# Substitutions in a minibinder against a putative gamma-glutamylcyclotransferase

The target is a putative gamma-glutamylcyclotransferase from Acetobacteraceae.

Target sequence: MLLFLYGTLLDPRVLVRQSGEPALPRRLRPARLPGYARVALRGTPYPTLVARPGTVTEGALLRAGSAAYARLAAYEGADYRLVPVRVQTGRGPMRARAWMAPRWRTG

Starting binder sequence: MELSEEQREELEEDYALDARDIRAMTPEEKRKELATMTEEERREFLEVYRRLFGPEAAEALAAL

In silico complex, binder last:
């Protein structure tokens, strides 16, 4: 699973704890997601992405196998869904997926 | 922790899309992309790649 991370999982300690994989922080690759803005969920410090033309969200790409994916999906929980996105990298565009909460939870 | 049936299908679909993208890369690009995978992910990915493009293609990819 190729994931675009933009929130709490960018913290290496969080990523190791939640994935169970000590090596994952070193595998993060810089990436940018055009056309999305990082916004807080209403009443929480937790972020999501909303479509917003003319903006760019900075983050990182991570490849996760089945075990890491299962643990990260459990951490993100039922409020977030994987959404296909196209990110920009040093080698050009790549497809990925990002966990996003429903837009009505922002605000 | 086990994946749900839906999560397993999403992961295999993601590997299938990755396989098509990686197949179109140069050998150097393929090597760099494969290096970003864990051993578990590489094994799982190569199984999907073999299913899509056959054993000879998967062996050639694994040898990079």
């Amino acid at each position: 699973m190729l994931l675009f991370l933009y929130g709490t999982l960018l913290d290496p300690r969080v990523l190791v704890r939640q994935s169970g994989e000590p090596a994952l922080p070193r595998r993060l690759r810089p990436a940018r997601l055009p056309g999305y803005a990082r916004v807080a969920l209403r009443g929480t410090p937790y972020p999501t992405l909303v479509a917003r033309p003319g903006t760019v969200t900075e983050g990182a790409l991570l490849r996760a196998g089945s075990a890491a994916y299962a643990r990260l999906a459990a951490y993100e929980g039922a409020d977030y869904r994987l959404v296909p996105v196209r990110v920009q990298t040093g080698r050009g565009p790549m497809r990925a997926r990002a966990w996003m909460a429903p837009r009505w939870r922002t605000g | 922790m086990e994946l749900s049936e839906e999560q397993r299908e999403e992961l295999e679909e993601d590997y299938a899309l990755d396989a098509r993208d990686i197949r179109a890369m140069t050998p150097e690009e393929k090597r760099k992309e494969l290096a970003t995978m864990t051993e578990e992910e590489r094994r799982e990915f190569l199984e999907v790649y073999r299913r899509l493009f056959g054993p000879e293609a998967a062996e050639a990819l694994a040898a990079l």

All structures and outcomes described here come from computational prediction, not from measurement.

## Round 1: L11->I

Binder L11, in helix 1, rests against target M1, S66 and Y69. Carrying L11->I, the binder is predicted to be greatly impaired relative to the baseline, here the starting design. No reliable bound arrangement emerges. Isoleucine is as large and hydrophobic as leucine, so shape is the likely problem: it branches closer to the backbone. L11 stays.

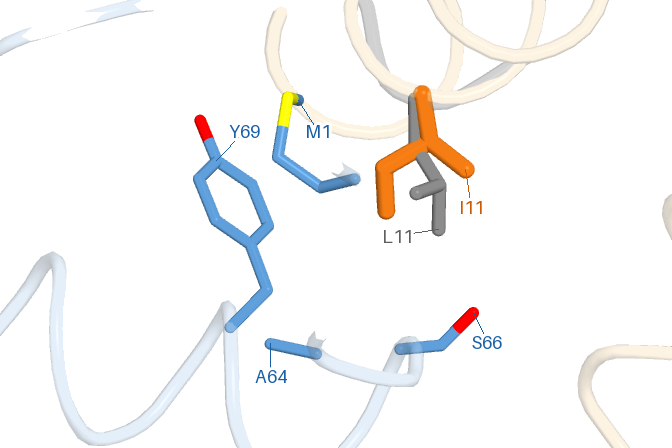
L11->I beside target M1, S66 and Y69, with the old side chain gray, the new one orange and target residues blue. Dashes in these pictures mark polar contacts in a single prediction; only those that persist from model to model count as bonds in the text.

## Round 2: L3->I/D14->L

Binder L3, in the N-terminal loop, touches target S66, Y69 and A70. Binder D14, in helix 1, forms salt bridges with target R95 and R97 and a hydrogen bond to the target L2 backbone. For L3->I/D14->L, the computed verdict is a much poorer binder, and the pair is dropped. The binder's placement becomes uncertain, and this round alone cannot divide the blame.

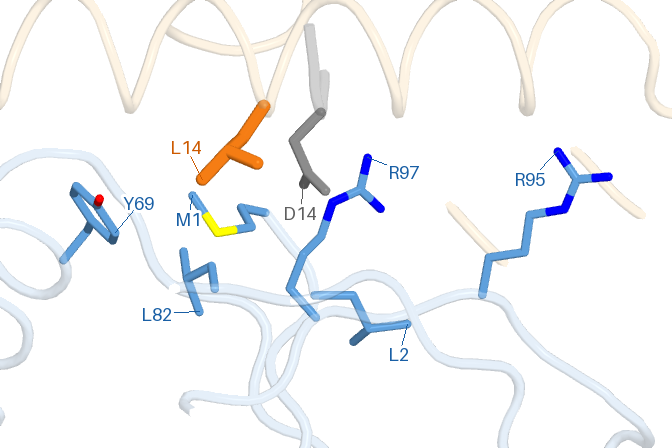
The D14->L substitution near target M1, L2, R95 and R97.

## Round 3: L11->W

Tryptophan replaces the binder leucine that meets target M1, S66 and Y69. With L11->W, the binder is predicted to hold the target far more loosely, so leucine remains. The complex is too uncertain for new contacts to be assigned. The indole is probably too bulky for a spot that also rejects isoleucine.

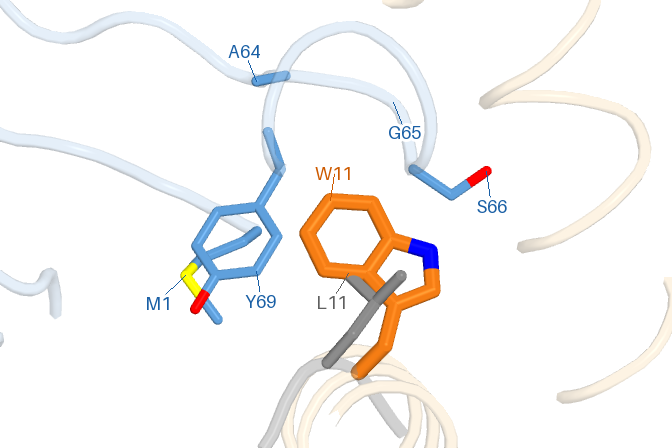
L11->W with target M1, A64, G65, S66 and Y69.

## Round 4: D14->L

Besides its links to target L2, R95 and R97, binder D14 leans on target M1. Carrying D14->L alone, the binder is expected to bind far worse than the baseline, and D14 is kept. No dependable docking results. Leucine can neither pair with arginine nor accept a hydrogen bond through its side chain, which plausibly explains the loss. This substitution could by itself account for round 2, leaving the effect of L3->I unknown.

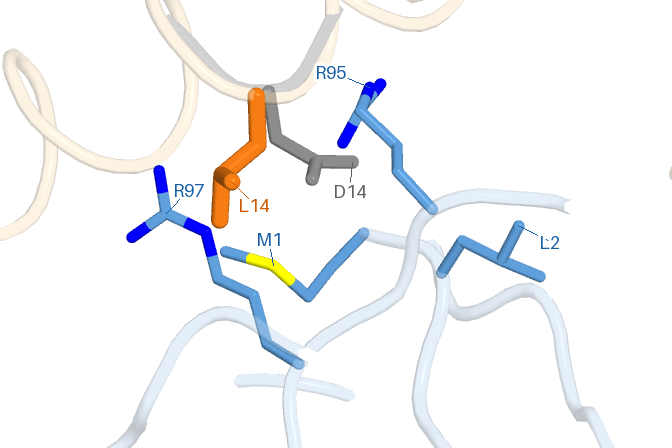
D14->L overlaid on the earlier design's pose, with target M1, L2, R95 and R97.

## Round 5: L3->T

Binder L3 lies along the target helix bearing S66, Y69 and A70. Introducing L3->T sharply decreases predicted affinity, and the baseline stands. The variant has no well-defined position on the target. Shorter and more polar, threonine probably cannot cover this patch as leucine does.

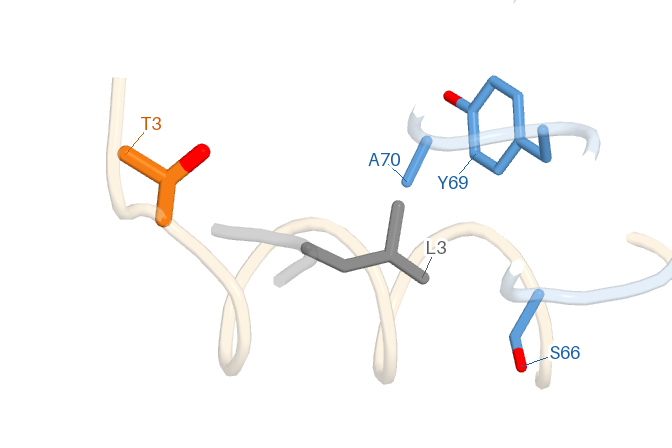
L3->T overlaid on the earlier design's pose, beside target S66, Y69 and A70.

## Round 6: E33->L

Binder E33, in helix 2, forms salt bridges with target R29 and R63 and also lies against the latter. In the model, E33->L severely impairs binding and is discarded. There is no trustworthy complex to inspect, but the likely cost is leaving these arginines without this acidic partner.

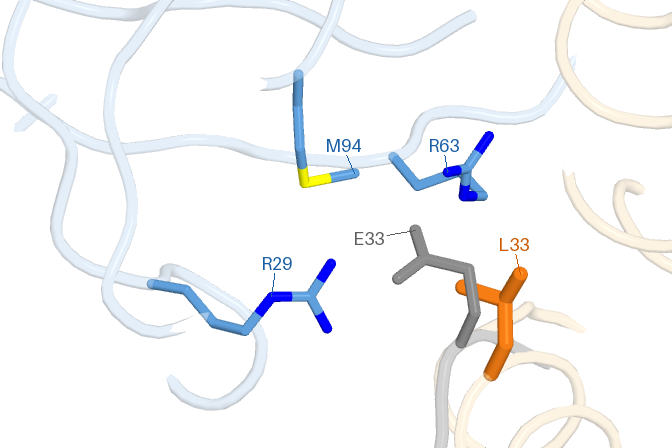
E33->L near target R29, R63 and M94.

## Round 7: E10->W/L11->K

Binder E10, in helix 1, hydrogen-bonds to target Y69 and pairs with target R97, while its neighbor L11 contacts target M1, S66 and Y69. Carrying E10->W/L11->K, the binder is heavily impaired in predicted binding, and neither change is kept. Its placement is unresolved. Given the sensitivity of position 11, a charge there is a reasonable suspect, although the tryptophan may contribute.

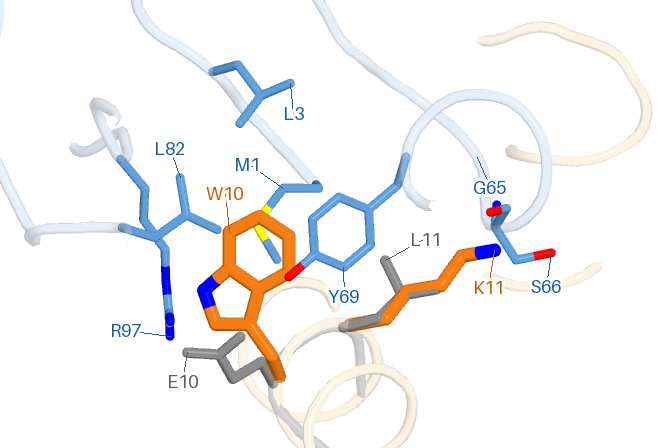
E10->W/L11->K overlaid on the earlier design's pose, near target M1, S66, Y69, L82 and R97.

## Round 8: E10->K/D18->L

Two acids in binder helix 1 change: E10, which engages target Y69 and R97, and D18, which bridges target R63 and R95. The predicted verdict on E10->K/D18->L is a weaker binder, so the baseline holds. The new contacts cannot be read reliably. Removing two negative charges and adding a positive one presumably suits this arginine-rich surface poorly, though neither substitution is tested alone.

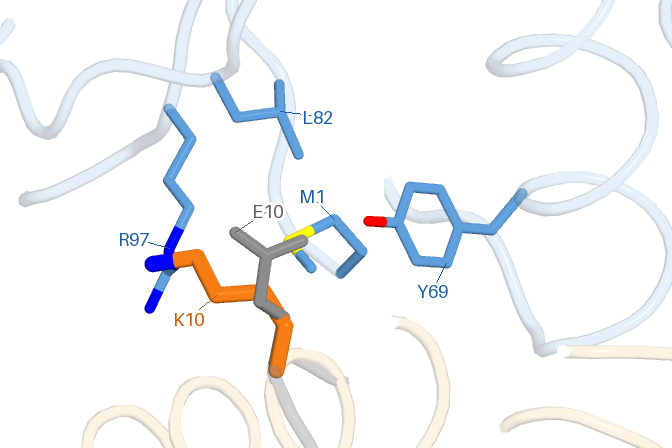
E10->K overlaid on the earlier design's pose, with target M1, Y69, L82 and R97.

## Round 9: E41->D

Binder E41, in helix 3, sits against target R63, A64 and G65. With E41->D, the binder is predicted to bind far more tightly, and this variant becomes the baseline.

D41 still touches target A64 and G65 but no longer R63. Elsewhere, binder E33 stops lying against target R63, and two hydrogen bonds disappear: binder T36 backbone to target R27, and binder E40 to target S66. The shorter acid may fit better against the target backbone while preserving the charge, but the contacts do not explain so large a gain.

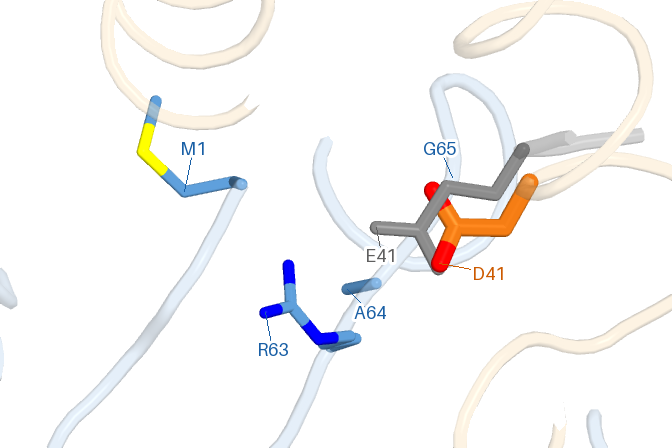
E41->D beside target R63, A64 and G65.

## Round 10: M37->F

Binder M37, in the loop between helices 2 and 3, touches target R63 and hydrogen-bonds through its backbone to target R27. Carrying M37->F, the binder is computed to bind worse than the baseline, so methionine stays. F37 keeps both interactions, and binder E33 again lies against target R63, so the contacts offer no clear cause. A rigid ring may adapt to this space less well than flexible methionine.

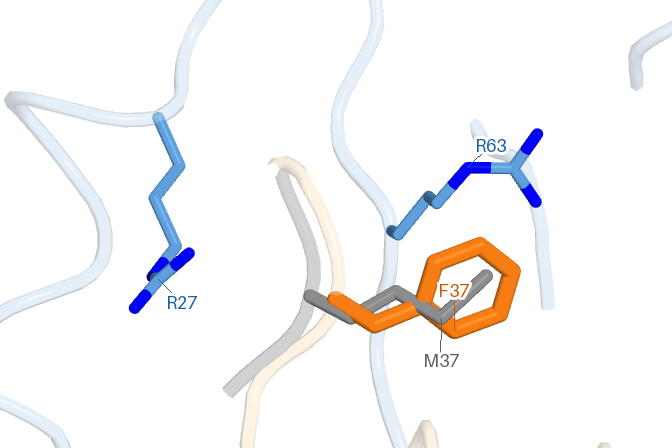
M37->F with target R27 and R63.

## Round 11: L17->E

Binder L17, in helix 1, only grazes target R95 in the baseline. Introducing L17->E increases predicted affinity, and the substitution is carried forward.

E17 forms a salt bridge with target R97. Binder E10 also gains contact with target L82, binder D14 settles against target R97, and binder E40 hydrogen-bonds to the target A67 backbone. An acid suits the nearby arginines, but the benefit may owe as much to these surrounding adjustments as to the bridge.

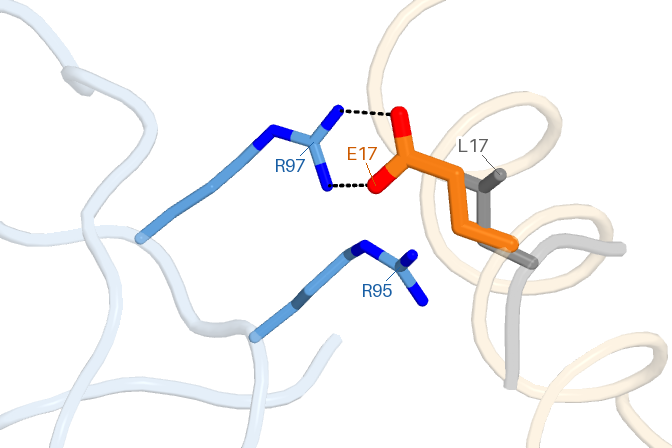
L17->E with target R95 and R97.

## Round 12: E10->L/T38->G

Binder E10 now lies against target L82 and R97, with its salt bridge to R97 and hydrogen bond to Y69 intact. Binder T38, in the loop before helix 3, contacts target R27. Together, E10->L/T38->G improve modelled binding, and both enter the baseline.

L10 gives up the polar bonds and nestles against target M1, L82 and R97, while G38 hardly reaches target R27. Binder D14 no longer rests on target R97, and the binder A35 backbone loses its hydrogen bond to target R27. Leucine may suit the nonpolar patch, and glycine may relax the loop, but their contributions cannot be separated.

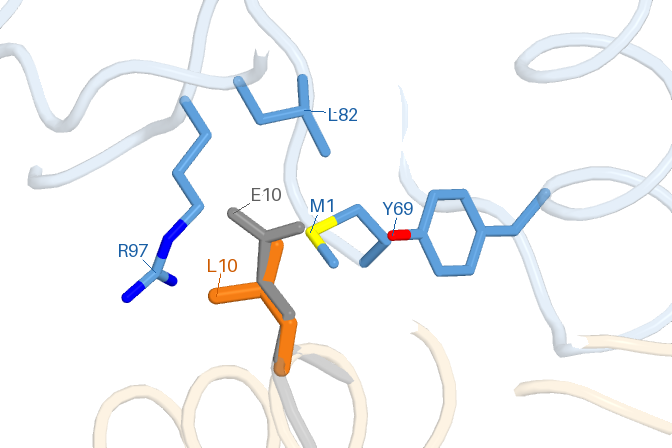
E10->L among target M1, Y69, L82 and R97.

## Round 13: E33->L

In the current baseline, binder E33 forms salt bridges with target R29, R63 and R91 and lies alongside R91. Carrying E33->L, the binder is predicted to be impaired, and glutamate is retained.

L33 makes no lasting contact with the target. Binder T36 lets go of target R29 and R63, and its backbone bonds to target R27, while binder D41 picks up a salt bridge with target R63. These shifts apparently fail to replace an acid within the arginine cluster, consistent with round 6.

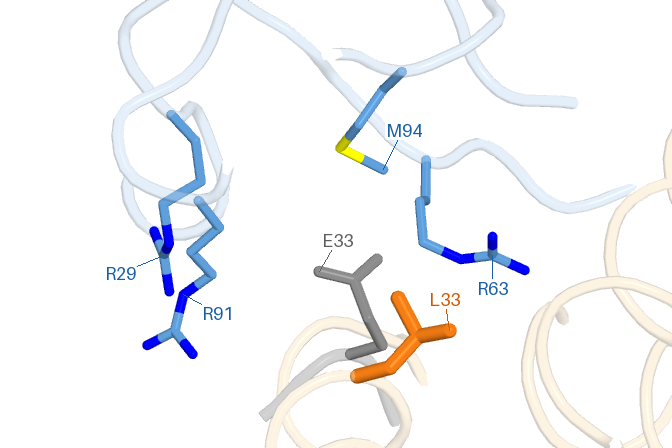
E33->L with target R29, R63, R91 and M94.

## Round 14: E17->L

Binder E17, paired with target R97, reverts to leucine. With E17->L, the binder is expected to bind about as well as the baseline, which keeps E17. L17 rests against target R95 and hydrogen-bonds to it through the backbone, perhaps offsetting the lost bridge. The advantage of glutamate in round 11 thus seems to depend on context, since binder positions 10 and 38 have changed in between.

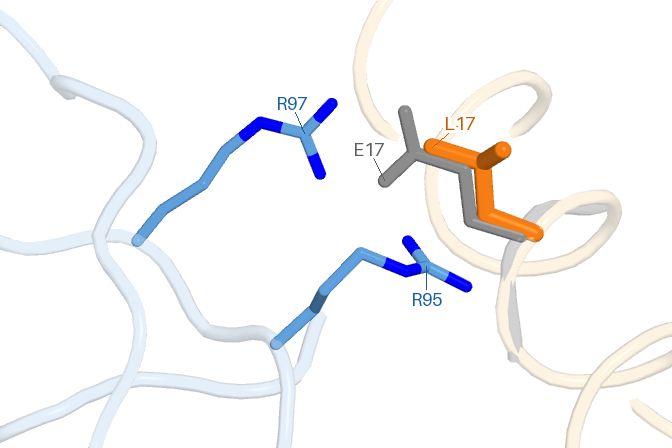
E17->L beside target R95 and R97.

## Round 15: M37->E

Binder M37 now contacts only target R63. Carrying M37->E, the binder is predicted to bind worse than the baseline, and the change is set aside. E37 still touches target R63 and adds a backbone hydrogen bond to target R27, but forms no salt bridge. The contacts again leave the loss unexplained. Taken with M37->F, it suggests a preference for a side chain that is both flexible and nonpolar.

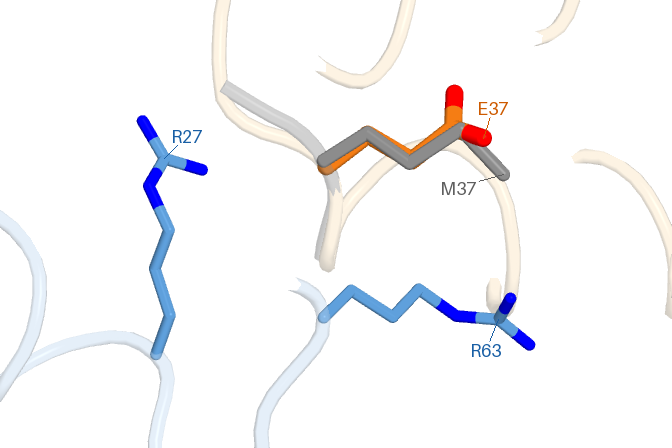
M37->E beside target R27 and R63.

## Round 16: L3->D/E17->W

Binder L3 covers target S66, Y69 and A70, and binder E17 pairs with target R97. Introducing L3->D/E17->W greatly decreases computed affinity, so the baseline is unchanged. No convincing bound arrangement remains. A short, charged residue at position 3 is a plausible cause, given the threonine result, but a penalty from the bulky W17 cannot be excluded.

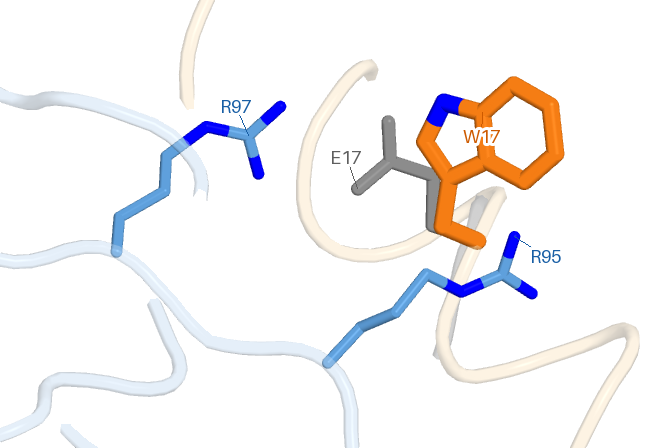
E17->W overlaid on the earlier design's pose, with target R95 and R97.

## The resulting design: E10->L/L17->E/T38->G/E41->D

The highest-ranked variant is the one from round 12. It has a confidently modelled interface and is predicted to bind far better than the starting design.

Final binder sequence: MELSEEQRELLEEDYAEDARDIRAMTPEEKRKELATMGEEDRREFLEVYRRLFGPEAAEALAAL

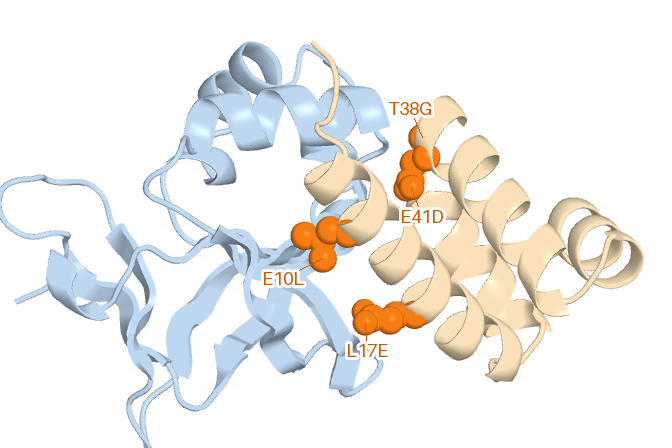
The whole final complex, with the target pale blue, the binder pale orange and side chains that differ from the start as orange spheres.

## What this target wants from a binder

The predictions favor leucine at binder positions 3 and 11, covering the patch formed by target M1, S66, Y69 and A70. Leucine at position 10 extends that coverage to target L82, although its benefit is seen only together with G38.

They also favor acids facing the target's arginines. The clearest cases are binder D14, which engages target R97 and the L2 backbone, and binder E33, amid target R29, R63 and R91. Binder E13, D18 and D21 add salt bridges that are not tested individually, while position 17 accepts glutamate or leucine in the final context. At binder position 41, beside target A64 and G65, aspartate is strongly preferred to glutamate, and at position 37, against target R63, methionine ranks best of the residues tried.

The predictions argue against isoleucine or tryptophan at binder position 11, a short polar residue at 3, leucine in place of the acids at 14 and 33, and phenylalanine or glutamate at 37.